# Fitting a nanobody to a mixed surface on acylphosphatase

This site on acylphosphatase poses two chemical problems at once. Its loops expose phenylalanine, proline and leucine, which call for nonpolar cover, while a neighbouring helix carries hydroxyls and charges that need partners once water is displaced.

Target sequence: MGSKNKKLVRAHIRIYGLVQGVFFRSTMRDMAYRLGVTGWVRNLPDGSVEAVIEGPEDKVRELINWAHEGPPLARVERVEVEWEEYKGEFKDFRIRYDWW

Starting nanobody: ELQLVESGGGLVQAGGSLTVSCAASGFTLSEDWMHWSRQAPGKERELVATIHIGGSIDYADTVKGRFTISRDNAKNTLYLQMNSLKPEDTAMYYCARYTIGFPAKTYWGQGTQVTVSG

The predicted pose of the binder on its target:
């Protein structure tokens, strides 16, 4: 049975806490590949993690729910989520290393 | 019943090598993220190495080039080969299984002590 909820969404998120140095980005990429969502994730200089995620709404929400827990030894304090218009911008999910 | 049993720790001189192992039972270790972590006296536990579900590997910068994580699926055993050991590598080394879900869960072993004397 096909899903009635094939809505494609885009989320821009910021993850705060003890979230760097715990393999957060590489674990998120693995999760994204397994969930079939696209986008990117990066560390920011203030110690937070930033990501943009596109894909089916249920899968994007599943990745965001995981981000509230994080990988082992992460201590996630807060996840900020901004929903944006889906653009179909990405072909894979990548770790970004670009800084300002 | 799920169990993670580390072994192979001991006393080793600086510059030496040691392999610790983690025998898993109650699950198939190749189906999950598997980690080594360590905790030195007076410090917080830190991740050392990870084999991801897809087979890619991450290392902490402090051990990259010296430590190698691997697994033997036939024996359901995870390994950490530690070379060029330094006194600061002294710690209790823990095997861990990380499962995805909501919530995600980490299962820790009891640890094996590695002591590096200079």
């Amino acid at each position: 049975m096909g899903s009635k909820n094939k809505k494609l969404v885009r989320a821009h998120i910021r993850i705060y806490g003890l979230v760097q140095g715990v393999f957060f980005r590489s674990t998120m990429r693995d999760m994204a590949y397994r969930l079939g969502v696209t986008g990117w994730v990066r560390n920011l200089p203030d110690g937070s993690v930033e990501a943009v995620i596109e894909g089916p709404e249920d899968k994007v929400r599943e990745l965001i729910n995981w981000a509230h827990e994080g990988p082992p030894l992460a201590r996630v304090e807060r996840v900020e989520v901004e929903w944006e218009e889906y653009k179909g911008e990405f072909k894979d999910f990548r770790i970004r290393y670009d800084w300002w | 019943e799920l169990q993670l049993v580390e072994s192979g720790g001991g006393l080793v001189q600086a510059g030496g090598s040691l392999t610790v192992s983690c025998a898993a039972s109650g699950f198939t270790l190749s189906e999950d993220w598997m980690h080594w972590s360590r905790q030195a006296p007076g410090k917080e536990r830190e991740l050392v190495a990870t084999i991801h579900i897809g087979g890619s590997i991450d290392y902490a910068d402090t051990v990259k080039g010296r430590f190698t994580i691997s697994r033997d699926n036939a024996k359901n055993t995870l390994y950490l080969q530690m070379n060029s050991l330094k006194p600061e590598d002294t710690a209790m080394y823990y095997c861990a299984r990380y499962t995805i879900g909501f919530p995600a869960k980490t299962y820790w072993g009891q640890g094996t002590q590695v002591t590096v004397s200079g």

Numbering is sequential along each chain and follows no antibody scheme. Every structure and binding effect described here is computed, not measured.

At the start, binder Leu47, Thr50 and Asp58 gather around target Phe23, and binder Trp33 and His52 hydrogen-bond to target Asp30. Binder Tyr98 lies against target Pro71 and Pro72.

## Round 1

Leu29 to Ile and Trp33 to Tyr, both in CDR1, give a large predicted loss against the starting design. Leu29 has no steady target contact, whereas Trp33 both touches and hydrogen-bonds to target Asp30. A phenol may not reproduce the indole's geometry, but the variant cannot be placed reliably, so the cause stays open.

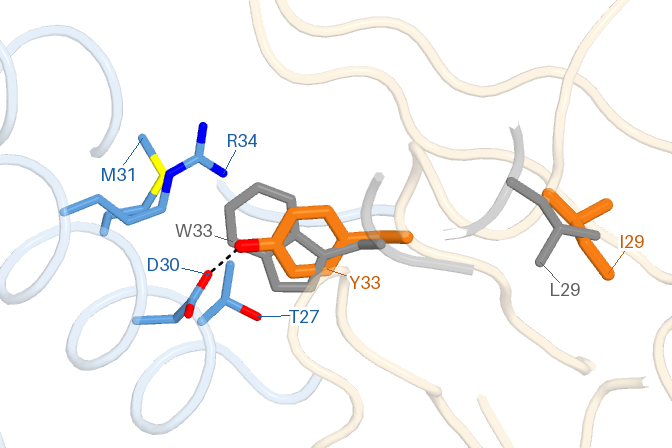
Trp33 to Tyr and Leu29 to Ile, with old side chains gray, new ones orange, and target Thr27, Asp30, Met31 and Arg34 blue. In every panel, a dashed line is a polar contact in that particular model; the text goes by what most predictions agree on, which may be fewer bonds.

## Round 2

Trp33 to Arg in CDR1 and Gly54 to Arg in CDR2 decrease predicted affinity. Arginine could pair with target Asp30, but Arg33 only grazes it, giving up the tryptophan's hydrogen bond. Arg54 reaches target Tyr33, where glycine has no steady contact. That and other new contacts apparently fail to compensate, and binder Glu44 also loses its salt bridge to target Arg75.

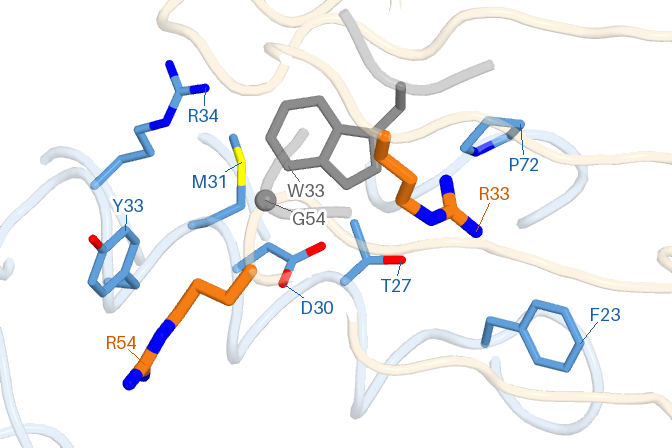
Trp33 to Arg and Gly54 to Arg, with target Phe23, Thr27, Asp30 and Tyr33.

## Round 3

Pairing Trp33 to Arg with Ile100 to Leu in CDR3 produces a large predicted loss. The original residues rest on target Asp30 and Met31, respectively. No dependable bound arrangement emerges for their replacements, so contacts cannot explain the result.

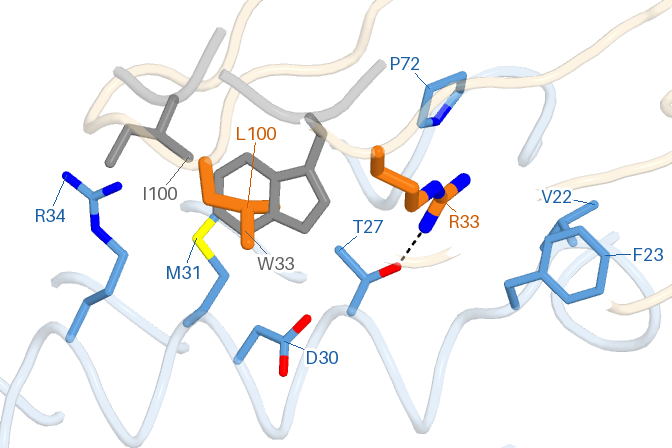
Trp33 to Arg and Ile100 to Leu, with target Thr27, Asp30, Met31 and Arg34.

## Round 4

With Tyr98 to Ile and Pro103 to Ala in CDR3, predicted affinity decreases sharply. Tyr98 covers target Pro71 and Pro72 and hydrogen-bonds to target Trp66 and the Gly70 backbone, while Pro103 merely brushes target Glu69. Isoleucine lacks both ring and hydroxyl, making it the likelier cause, though the variant's placement is uncertain.

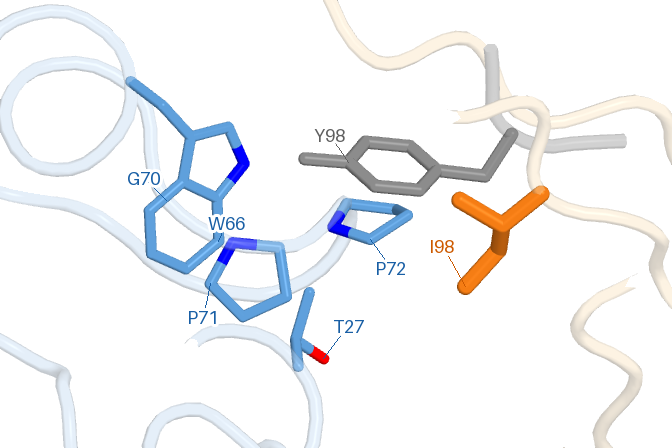
Tyr98 to Ile, with target Trp66, Gly70, Pro71 and Pro72.

## Round 5

Asp58 to Lys in CDR2 and Phe102 to Ser in CDR3 bring a predicted loss. Asp58 sits against target Phe23 and hydrogen-bonds to target Ser26; Phe102 hardly reaches target Asn65. Lysine's charged amine cannot accept a hydrogen bond as aspartate does, which may matter, but the new contacts are unresolved.

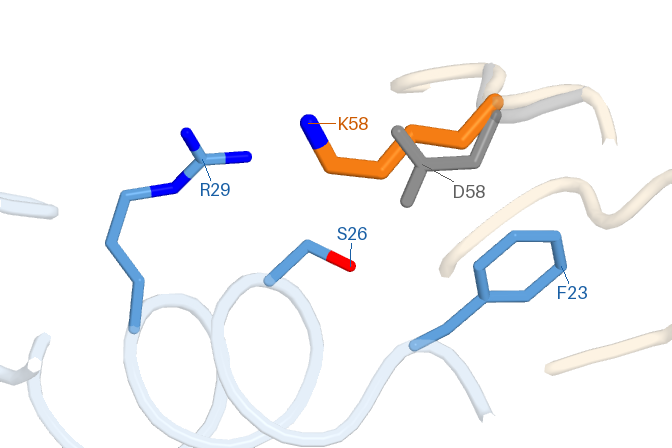
Asp58 to Lys, overlaid on the earlier design's pose, with target Phe23, Ser26 and Arg29.

## Round 6

Trp33 to Arg, together with His52 to Gly in CDR2, increases predicted affinity. Both substitutions carry forward in the best design so far.

Where tryptophan engages only target Asp30, Arg33 forms a salt bridge with it and hydrogen-bonds to target Ser26 and Thr27. Gly52 gives up histidine's bond to Asp30, but the backbone of binder Ile53 supplies one. Binder Ser56 also bonds to target Arg29, while the salt bridge from binder Glu44 disappears.

Arg33 fares poorly in rounds 2 and 3 with His52 present, so removing that ring plausibly lets the arginine and CDR2 settle against the helix. Neither substitution is tested alone.

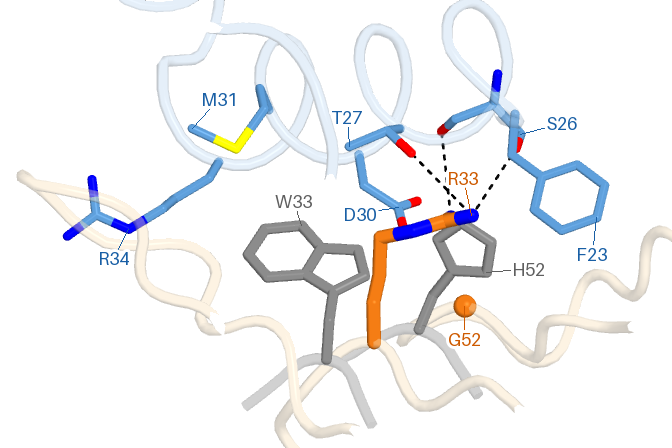
Trp33 to Arg and His52 to Gly, with target Ser26, Thr27 and Asp30.

## Round 7

Arg33 to Ser and Asp58 to Leu cause a large predicted loss relative to the new best design so far. Serine is probably too short to span target Ser26, Thr27 and Asp30, and leucine cannot keep aspartate's hydrogen bond to Ser26. This reading rests on the old contacts, since the variant has no trustworthy pose.

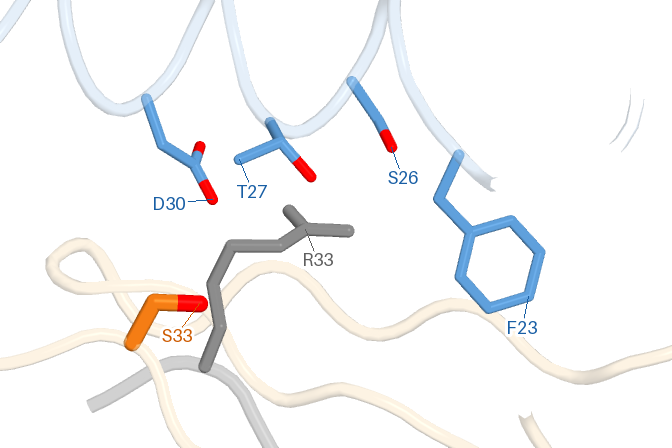
Arg33 to Ser, with target Phe23, Ser26, Thr27 and Asp30.

## Round 8

Thr50 to Met in CDR2 and Gly101 to Tyr in CDR3 leave predicted affinity essentially unchanged, and neither is kept. Methionine touches target Phe23 as threonine does. Gly101 only skims target Met31, whereas Tyr101 leans on target Arg34. However, binder Ile100 loses its backbone hydrogen bond to Arg34, and binder Arg33 its packing against target Ser26, so the changes may cancel.

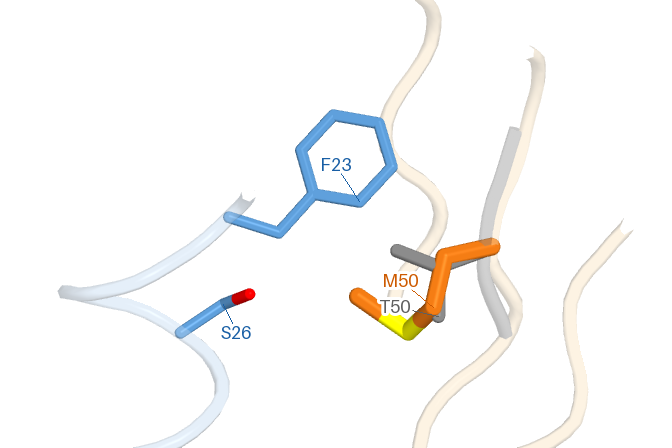
Thr50 to Met, with target Phe23 and Ser26.

## Round 9

After Arg33 to Tyr and the CDR2 substitution Ile53 to Leu, predicted affinity decreases greatly. Both original residues hold target Asp30, Arg33 through its charge and Ile53 through packing and a backbone hydrogen bond. Neutral tyrosine cannot replace the salt bridge, a plausible cost, although the modelled complex is too uncertain to show new contacts.

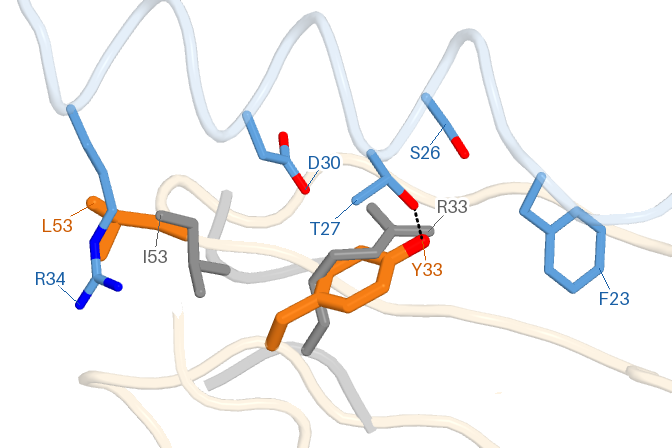
Arg33 to Tyr and Ile53 to Leu, with target Ser26, Thr27, Asp30 and Arg34.

## Round 10

Asp58 to Glu and Ala104 to Met yield a predicted loss. Glutamate retains the contact with target Phe23 and the hydrogen bond to target Ser26. In CDR3, Met104 lies against target Trp66, which alanine scarcely reaches. These contacts do not account for the decrease.

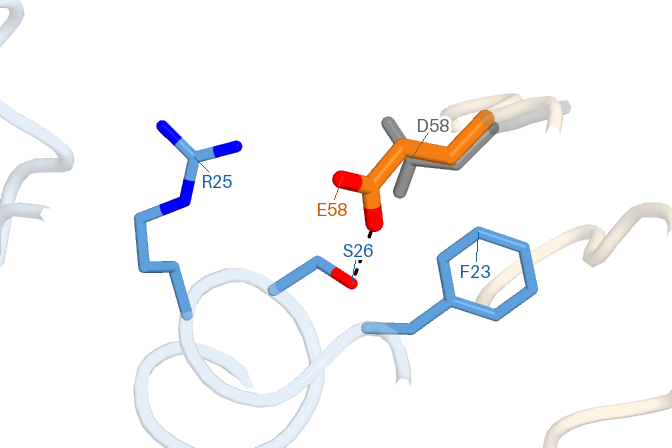
Asp58 to Glu, with target Phe23, Arg25 and Ser26.

## Round 11

Asp58 to Gly and Tyr59 to Pro, adjacent in CDR2, lead to a large predicted loss. Glycine drops the bond to target Ser26 and most contact with target Phe23, which position 59 only brushes before and after. Binder Arg33 and Ile53 also lose part of their hold on the helix, suggesting that flexible glycine beside constrained proline disturbs the surrounding backbone.

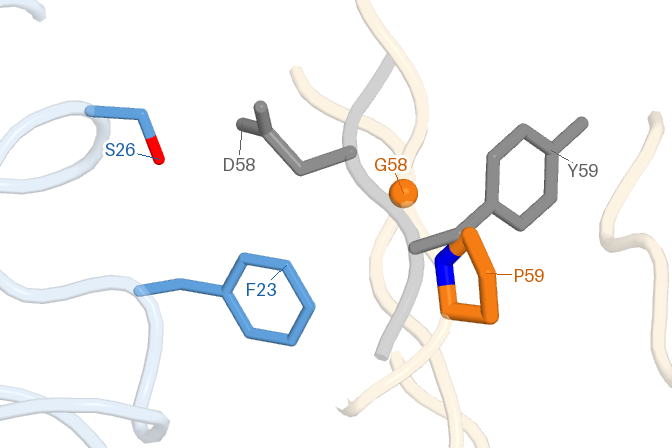
Asp58 to Gly and Tyr59 to Pro, with target Phe23 and Ser26.

## Round 12

With Ser56 to Pro in CDR2 and Ile100 to Val, predicted affinity decreases. Proline touches target Arg29 but has no hydroxyl to preserve serine's hydrogen bond. Valine keeps isoleucine's contacts with target Asp30, Met31 and Arg34. The contacts therefore point to position 56, without excluding a cost from the smaller valine.

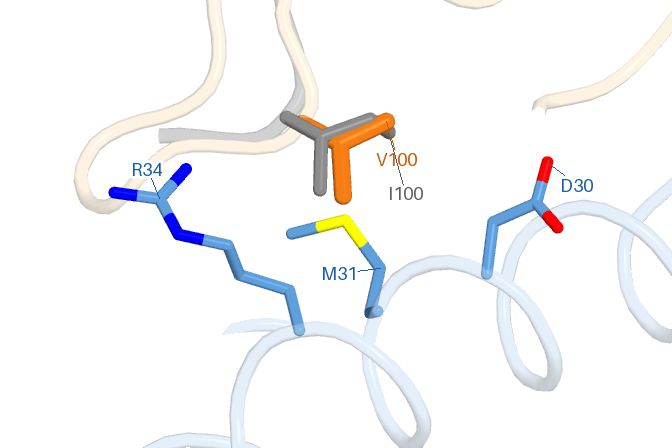
Ile100 to Val, with target Asp30, Met31 and Arg34.

## Round 13

Arg33 to Tyr combined with Tyr98 to Phe gives a large predicted loss. The first removes the charge facing target Asp30. The second keeps a ring suited to the target's prolines but deletes the hydroxyl that presumably bonds to target Trp66. Either could contribute, and the variant finds no convincing placement.

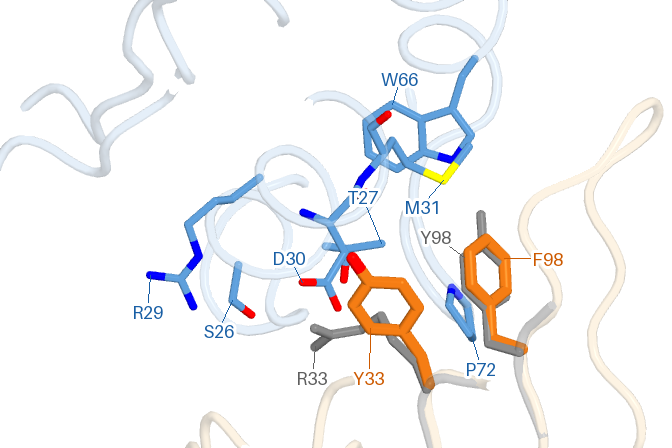
Tyr98 to Phe and Arg33 to Tyr, overlaid on the earlier design's pose, with target Thr27, Asp30, Trp66 and Pro72.

## Round 14

Gly54 to Arg and Ile100 to Leu deliver a predicted gain, and both join the best design so far. Arg54 adds contact with target Tyr33, despite approaching the like charge of target Arg29. Leu100 still covers target Asp30, Met31 and Arg34, though without the backbone hydrogen bond to Arg34.

Better packing may outweigh these costs, but the credit cannot be divided. Each substitution appears in a losing variant in round 2 or 3, where His52 remains, so their value may depend on their surroundings.

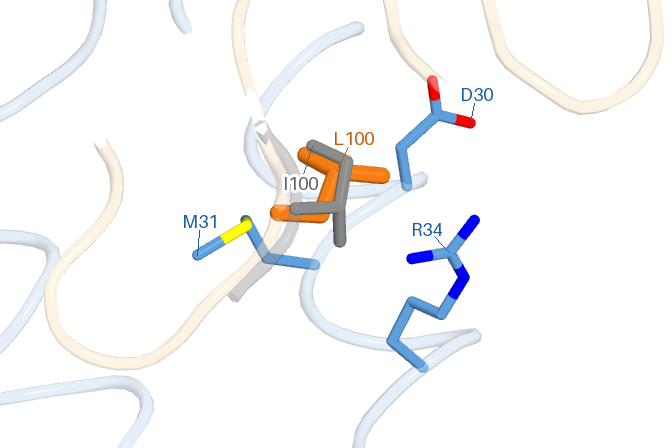
Ile100 to Leu, with target Asp30, Met31 and Arg34.

## Round 15

Arg33 to Thr and Arg54 to Gly decrease predicted affinity steeply. Threonine hydrogen-bonds to target Asp30 but loses the salt bridge and the bonds to target Ser26 and Thr27. Gly54 no longer reaches target Tyr33, and binder Ile53 lets go of both that residue and Asp30. A short polar side chain seems a poor stand-in for arginine, although the reversion at 54 may share the cost.

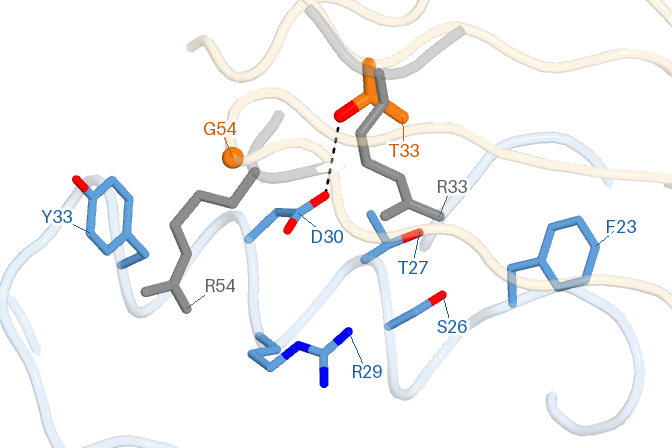
Arg33 to Thr and Arg54 to Gly, with target Ser26, Thr27, Arg29, Asp30 and Tyr33.

## Round 16

For Arg33 to Gln with Leu100 to Asp, the result is a large predicted loss. Glutamine holds only target Thr27, abandoning target Ser26 and Asp30. Asp100 gains a salt bridge to target Arg34 and still touches target Met31, but no longer Asp30. The new ion pair apparently cannot repay what is lost, perhaps partly because it brings negative charge near that target aspartate.

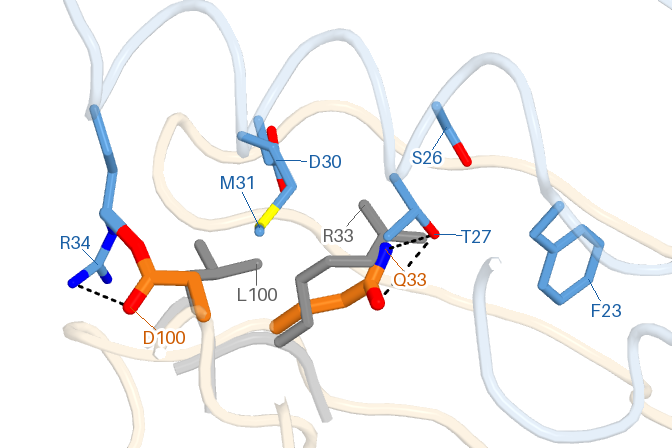
Arg33 to Gln and Leu100 to Asp, with target Ser26, Thr27, Asp30, Met31 and Arg34.

## The resulting design

The overall best design comes from round 14 and carries Trp33 to Arg, His52 to Gly, Gly54 to Arg and Ile100 to Leu. It shows a large predicted gain over the start, with a confidently modelled interface.

Final sequence: ELQLVESGGGLVQAGGSLTVSCAASGFTLSEDRMHWSRQAPGKERELVATIGIRGSIDYADTVKGRFTISRDNAKNTLYLQMNSLKPEDTAMYYCARYTLGFPAKTYWGQGTQVTVSG

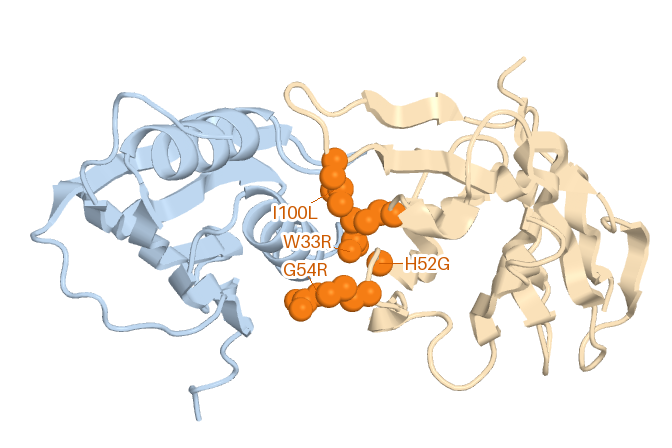
The whole final complex, with the target pale blue, the binder pale orange and side chains that differ from the start as orange spheres.

## What this target wants

On the helix, the predictions favor a long, positive hydrogen-bond donor at binder position 33: arginine spanning target Ser26, Thr27 and Asp30, with glycine at 52 probably making room. The backbone of binder Ile53 also bonds to Asp30, while the short polar Ser56 and Asp58 serve target Arg29 and Ser26. In this setting, binder Arg54 against target Tyr33 and nonpolar Leu100 over target Met31 are favored as a pair.

On the loops, the predictions favor keeping binder Tyr98, with a ring for target Pro71 and Pro72 and a hydroxyl for target Trp66 and Gly70. Binder Arg45, Leu47 and Trp108 in the framework cover target Leu73, and binder Leu47 and Thr50 cover target Phe23.

The changes to avoid, each seen only in paired substitutions, are trading Arg33 for a neutral residue, stripping Tyr98 of its ring or hydroxyl, replacing Asp58 even with glutamate, and putting proline at 56 or 59.